Residue swaps in a nanobody against a TauD/TfdA-like protein

The target is a TauD/TfdA-like domain-containing protein from Alphaproteobacteria; the sequence shown may be one domain of it.

Target sequence: MRRADAGARRLRRAPLRRTAAGRRAMTPEVRVERIGQEGEPIVIVDGFAPDPDRLIAEGCAAPLQADGGNYPGVRAPVDPRYCEEVGALVAAAARRVFGHAERLTFDRVLFSLTTTPPAALRLAQRLPHIDAVEPGRLALVHYLGRRAWGGTRFFRHRTTGFETIGPDRHAAYLAALADDLAREGEPPPGYIAGETGLFVPIAHVTARPNRAVLYRSHLLHCAAIDHGRVLPADPATGRLTIAAFLSAA

Starting nanobody sequence: QVQLVESGGGLVQAGGSLRLSCAASGYTSDIQVMGWFRQAPGKEREGVAAMTTSDGFTLYADSVKGRFTISRDKGKNTVYLQMDSLKPEDTATYYCAALSSDRGGDLDFHWGQGTQVTVSS

Every structure and every binding outcome described here was computed, not measured, so whether any of these nanobodies truly binds is unknown. Residues are numbered straight along each chain as shown.

The first mutant carried a single swap, F109L, near the end of CDR3. It probably improved binding, by a clear step in the prediction, and became the new baseline. In the starting design, F109 lay against A178 and A182 on a target helix. L109 settled against L181 instead. The likely reason is that a compact, flexible leucine suits this greasy helix face better than a flat aromatic ring.

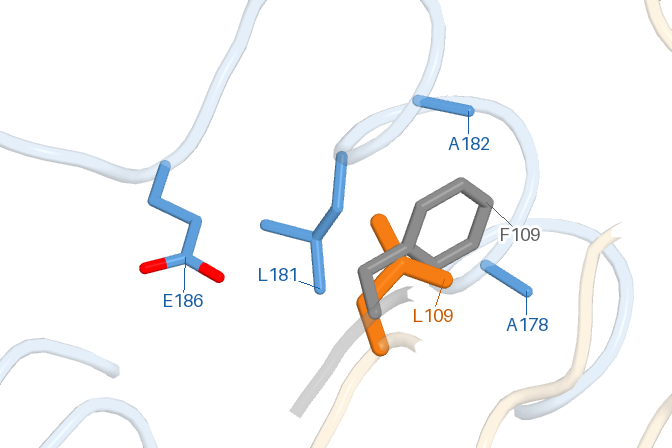
F109L in close-up, with the old side chain in gray, the new one in orange and target residues A178, L181, A182 and E186 in blue. These views use one predicted model apiece and draw its polar contacts as dashes; the text counts only contacts that most of the models share.

The second mutant combined F57Y in CDR2 with G104T and L107K in CDR3. Per the run, F57Y/G104T/L107K appeared to compromise binding severely, and the baseline stayed as it was. Before the swaps, F57 sat on A171, A172 and A175 of the target, G104 shared a backbone-to-backbone hydrogen bond with N70, and L107 nestled against L123 and A124. The mutant's placement on the target could not be predicted reliably, so its new contacts can't be read. Putting a charged lysine where leucine had met a nonpolar patch may have hurt, but the three swaps came together and the blame can't be divided.

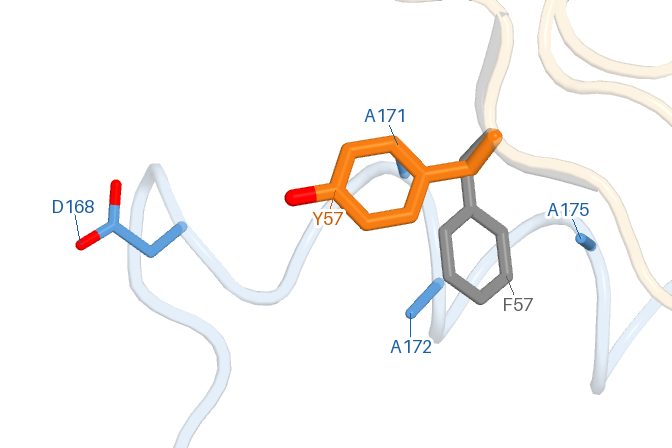
F57Y from the F57Y/G104T/L107K mutant, laid onto the baseline's pose near target residues D168, A171, A172 and A175.

Next came A50I/F57Y, both in CDR2. Under this mutant, interaction with the target was predicted to be strongly favoured, and both swaps were carried forward. A50 had made no lasting contact with the target, whereas I50 reached A175 and D179. Y57 kept all three alanine neighbours that F57 had held: A171, A172 and A175. The extra nonpolar surface at position 50 probably helped, although the pair was never split. The result also shows that tyrosine at 57 can sit in a favourable design, so F57Y need not have been what sank the previous mutant.

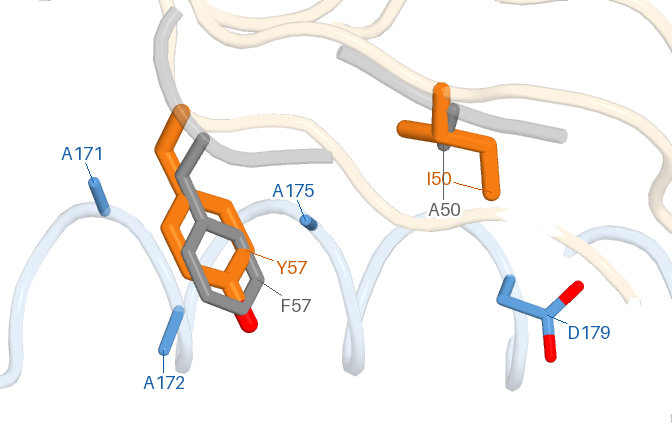
A50I and F57Y in close-up, with target residues A171, A172, A175 and D179.

Position 109 was then revisited with L109Y on the binder: predicted binding was down against the baseline, by a clear but not drastic margin, and L109 was retained. L109 had been touching L181 and A182. The tyrosine side chain formed a hydrogen bond to the backbone of A178 and rested on A178 and L181, but the contact with A182 went, and the binder's V33 lost its hold on A175. One new hydrogen bond apparently didn't repay the nonpolar contact given up around it.

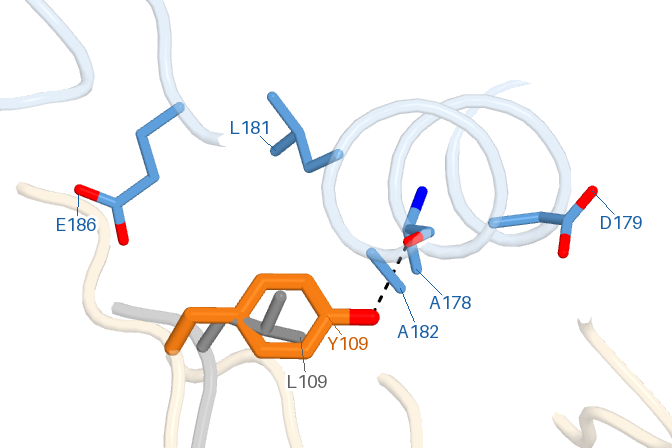
L109Y in close-up, with target residues A178, D179, L181, A182 and E186.

The following mutant kept that tyrosine and added two more CDR3 swaps: D106N/L107A/L109Y. It probably impaired binding, and heavily, so the baseline was unchanged. In the baseline, D106 lay against R122 of the target, L107 against L123 and A124, and L109 against L181 and A182. No trustworthy pose emerged for the mutant. L109Y alone had cost less, which suggests that the other two swaps did further harm. Asparagine lacks the negative charge that suits R122, and alanine offers far less nonpolar surface than leucine, but the data don't say which mattered more.

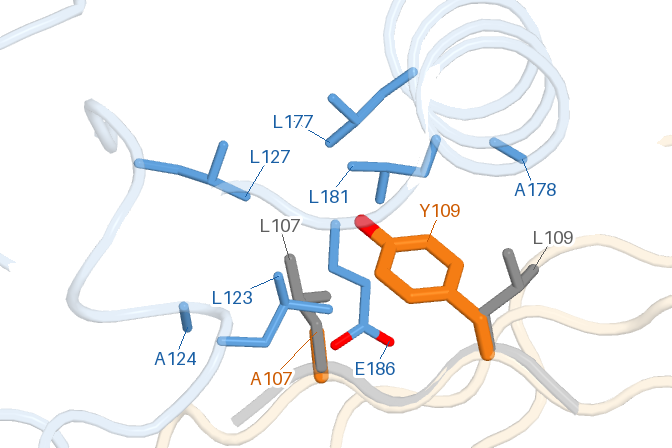
L107A and L109Y from the D106N/L107A/L109Y mutant, laid onto the baseline's pose near target residues L123, A124, L127, L177, A178, L181 and E186.

L99W, also in CDR3, was tried alone. Per the run, it appeared to compromise binding by a wide margin, and L99 stayed. L99 had been tucked against A178 of the target. With tryptophan there, the predicted placement was too uncertain to interpret. Since nothing else changed, the loss belongs to this swap; the space beside A178 is probably too tight for so large a side chain.

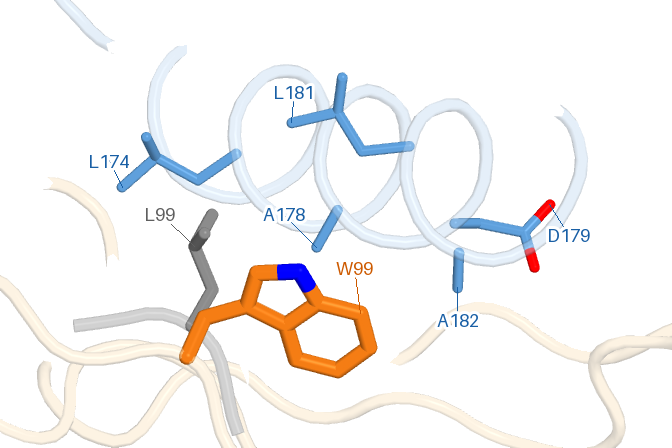
L99W in close-up, with target residues L174, A178, D179, L181 and A182.

The next mutant was Y57F/G104N/L107F. Under it, interaction with the target was predicted to be strongly disfavoured, and none of the three swaps was kept. The contacts look deceptively healthy. F57 covered the same three alanines as Y57, and F107 held L123 and A124 while adding L127 and L177. At 104, the backbone pairing with N70 gave way to a hydrogen bond from the asparagine side chain to the backbone of G68, plus contact with G69. That lost pairing may have mattered, but the contact list as a whole doesn't explain so large a drop.

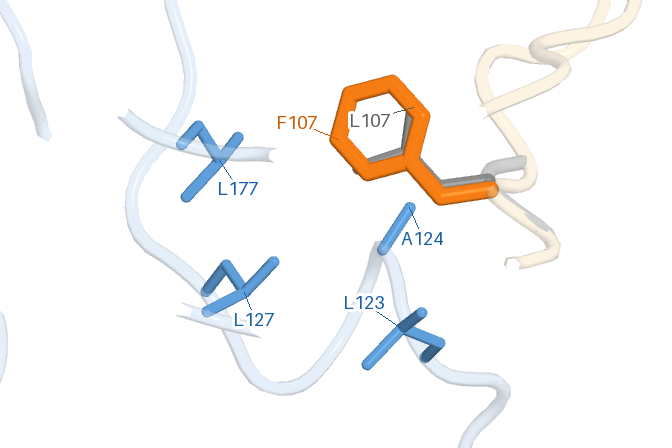
L107F from the Y57F/G104N/L107F mutant, with target residues L123, A124, L127 and L177.

I50K on the binder followed, again a lone swap: predicted binding was far down against the baseline, so I50 remained. I50 had been lying against A175 and D179. K50 kept D179 and gained a salt bridge with it, but let go of A175. On paper, opposite charges should attract. The likely catch is that lysine must shed water to sit in a largely nonpolar setting, and one salt bridge may not cover that cost.

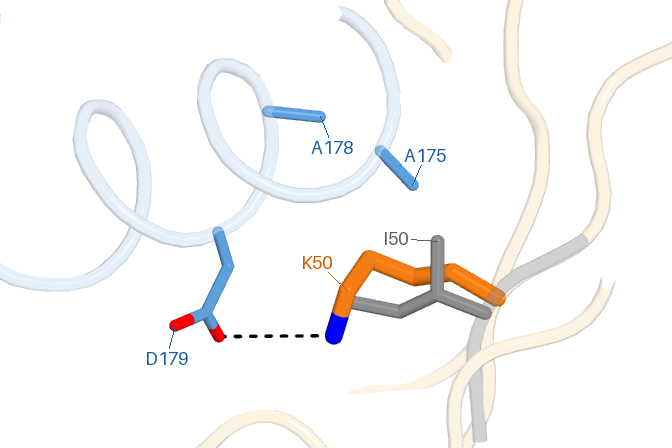
I50K in close-up, with target residues A175, A178 and D179.

I50L/L99I/G105S brought together three modest-looking changes. The mutant probably impaired binding, again by a large amount, and the baseline held. I50 had contacted A175 and D179, L99 had contacted A178, and G105 had only grazed N70 and A124. The prediction gave no dependable pose after the swaps. Leucine and isoleucine are equally greasy but differently branched, so shape may be what counts at 50 or 99. This mutant can't tell which, and G105S is an equally open suspect.

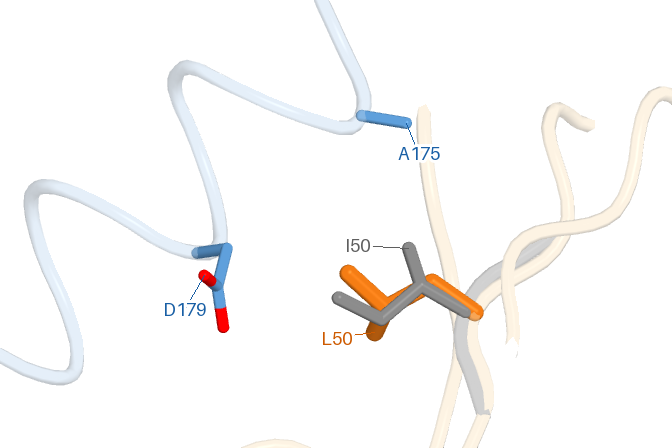
I50L from the I50L/L99I/G105S mutant, laid onto the baseline's pose near target residues A175 and D179.

L99I appeared again in the next mutant, this time paired with Y57R. Per the run, Y57R/L99I appeared to compromise binding badly, and neither swap was adopted. Y57 had been spread over A171, A172 and A175, with L99 against A178. The mutant's pose was once more too uncertain to read. Arginine brings a positive charge to a cluster of alanines that can't pair with it, which is a plausible cost. L99I has now featured in two heavy losses, but never by itself.

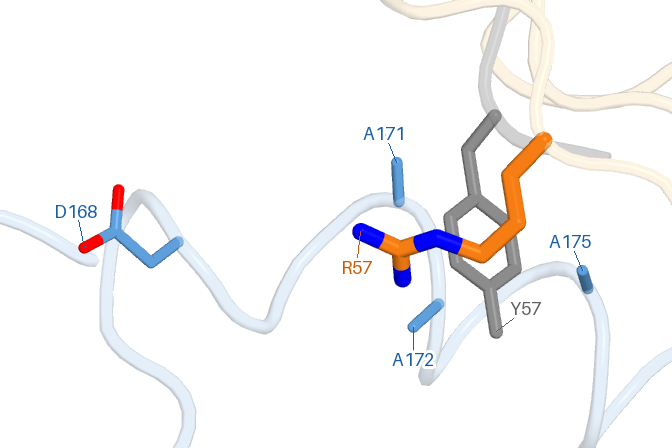
Y57R from the Y57R/L99I mutant, with target residues D168, A171, A172 and A175.

T52V in CDR2 was then joined to G104S in CDR3. Under T52V/G104S, interaction with the target was predicted to be favoured, by a clear step, and the mutant became the baseline. T52 had touched only A171, while V52 reached A171, L174 and A175. S104 preserved the backbone-to-backbone hydrogen bond with N70 and added contact with G69. V33 gave up A175 along the way. Trading a polar side chain for a nonpolar one beside alanines and a leucine makes chemical sense, but the two swaps share the credit.

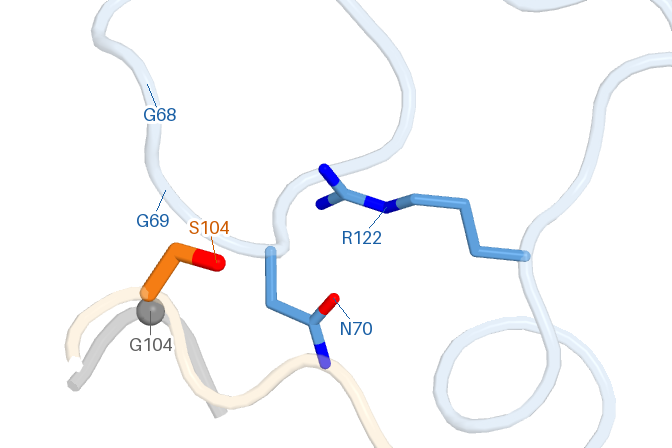
G104S from the T52V/G104S mutant, with target residues G68, G69, N70 and R122.

Three CDR2 positions changed in I50A/D55S/Y57F on the binder: predicted binding was far down against the baseline, which stood. A50 lost the contacts with A175 and D179 that I50 had made. S55 grazed A171 just as D55 had, F57 matched Y57 contact for contact, and V33 regained A175. The visible deficit is therefore at position 50, where alanine is probably too small to reach the target, though the trio wasn't separated.

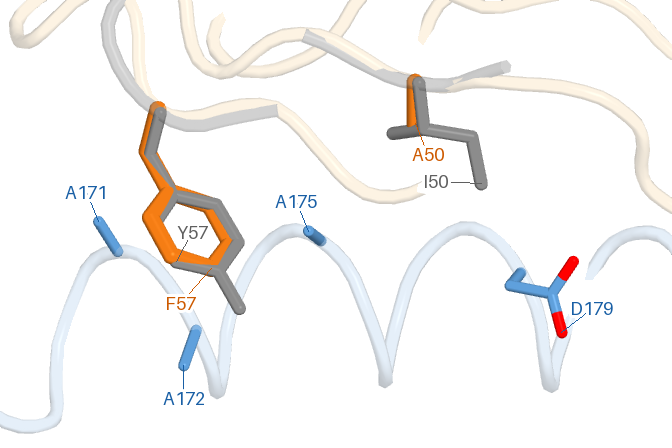
I50A and Y57F from the I50A/D55S/Y57F mutant, with target residues A171, A172, A175 and D179.

L109V, tried alone, probably impaired binding, and by a wide margin; L109 stayed in place. L109 had bridged L181 and A182, while V109 held only L181. Valine is just as nonpolar but shorter, so lost reach is the likely reason.

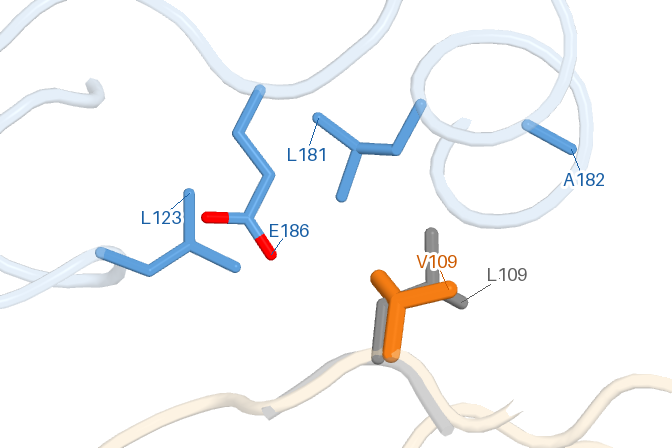
L109V in close-up, with target residues L123, L181, A182 and E186.

The next mutant was M34F/S101E/D108A, with one swap in CDR1 and two in CDR3. Per the run, it appeared to boost binding by a clear step, and all three swaps were carried forward. The contacts don't account for this. Neither residue 34 nor residue 101 had a steady target contact before or after, and residue 108 grazed L123 either way. Any benefit may be indirect, and no single swap can claim it.

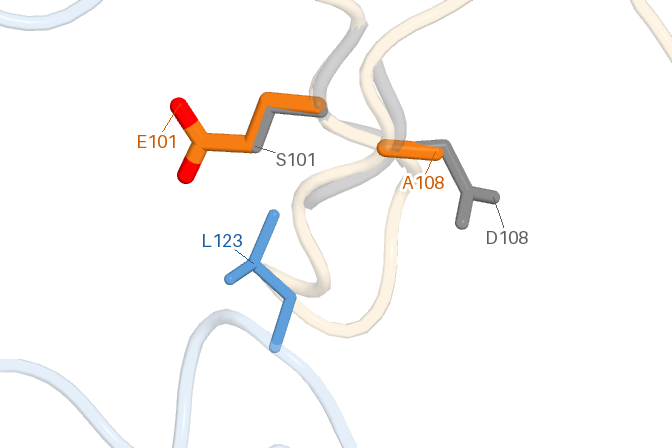
S101E and D108A from the M34F/S101E/D108A mutant, with target residue L123.

Last came Y57L/L59D, both in CDR2. Under this mutant, interaction with the target was predicted to be clearly disfavoured, and the baseline survived. Y57 had covered A171, A172 and A175, but L57 kept only A171. L59 had brushed A175, and D59 touched nothing. V52 also lost L174. Less contact across the alanines, plus a charge placed beside them, fits the decline, but the two swaps can't be weighed separately.

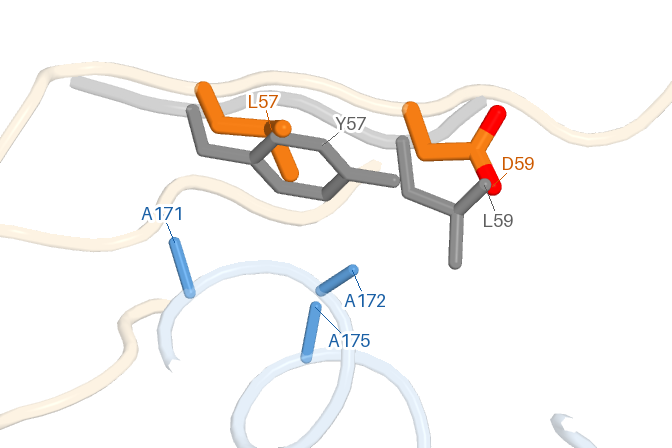
Y57L and L59D in close-up, with target residues A171, A172 and A175.

The overall best was therefore the M34F/S101E/D108A mutant, which also carried F109L, A50I, F57Y, T52V and G104S from earlier rounds. Its predicted binding was far better than the starting design's, and its modelled interface was confident.

Final nanobody sequence: QVQLVESGGGLVQAGGSLRLSCAASGYTSDIQVFGWFRQAPGKEREGVAIMVTSDGYTLYADSVKGRFTISRDKGKNTVYLQMDSLKPEDTATYYCAALSEDRSGDLALHWGQGTQVTVSS

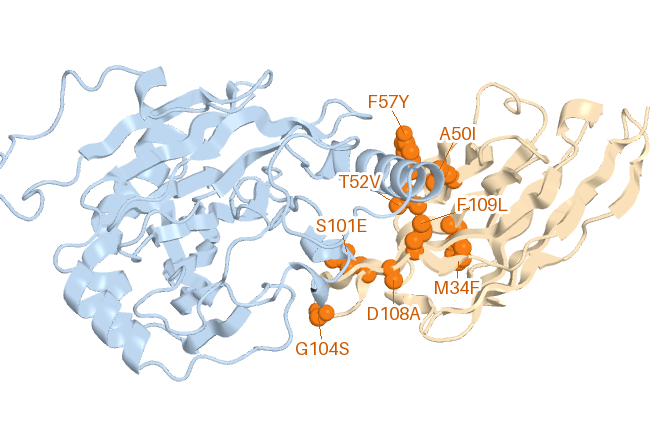
The whole final complex, with the target in pale blue, the binder in pale orange and the side chains that differ from the start as orange spheres.

What the predictions favor is a binder that lays nonpolar side chains of the right size along the target's helix from A171 to A182. Position 109 is the best-tested case: leucine did better than phenylalanine, tyrosine or valine, each in a lone swap. Position 50 favors isoleucine. Lysine failed there alone despite its salt bridge, while alanine and leucine fell only in company. At 99, leucine is the safe choice; tryptophan failed alone, and isoleucine is merely suspect. Position 57 seems to want an aromatic ring over the alanines, and the contacts don't separate tyrosine from phenylalanine. Valine at 52 looks helpful, though it arrived with G104S.

The rest of CDR3 serves the target's other surfaces. Position 104 seems to want a small residue that keeps the backbone pairing with N70, as glycine and serine did. D106 offers a negative charge to R122, and L107 a nonpolar side chain to L123 and A124; replacements at both lost, but always alongside other swaps. V33, F37 and W111 also touch the helix, but were never varied. The main things to avoid are charge facing the alanines, side chains too bulky or too short for their spot, and the assumption that a new hydrogen bond or salt bridge will pay for lost nonpolar contact.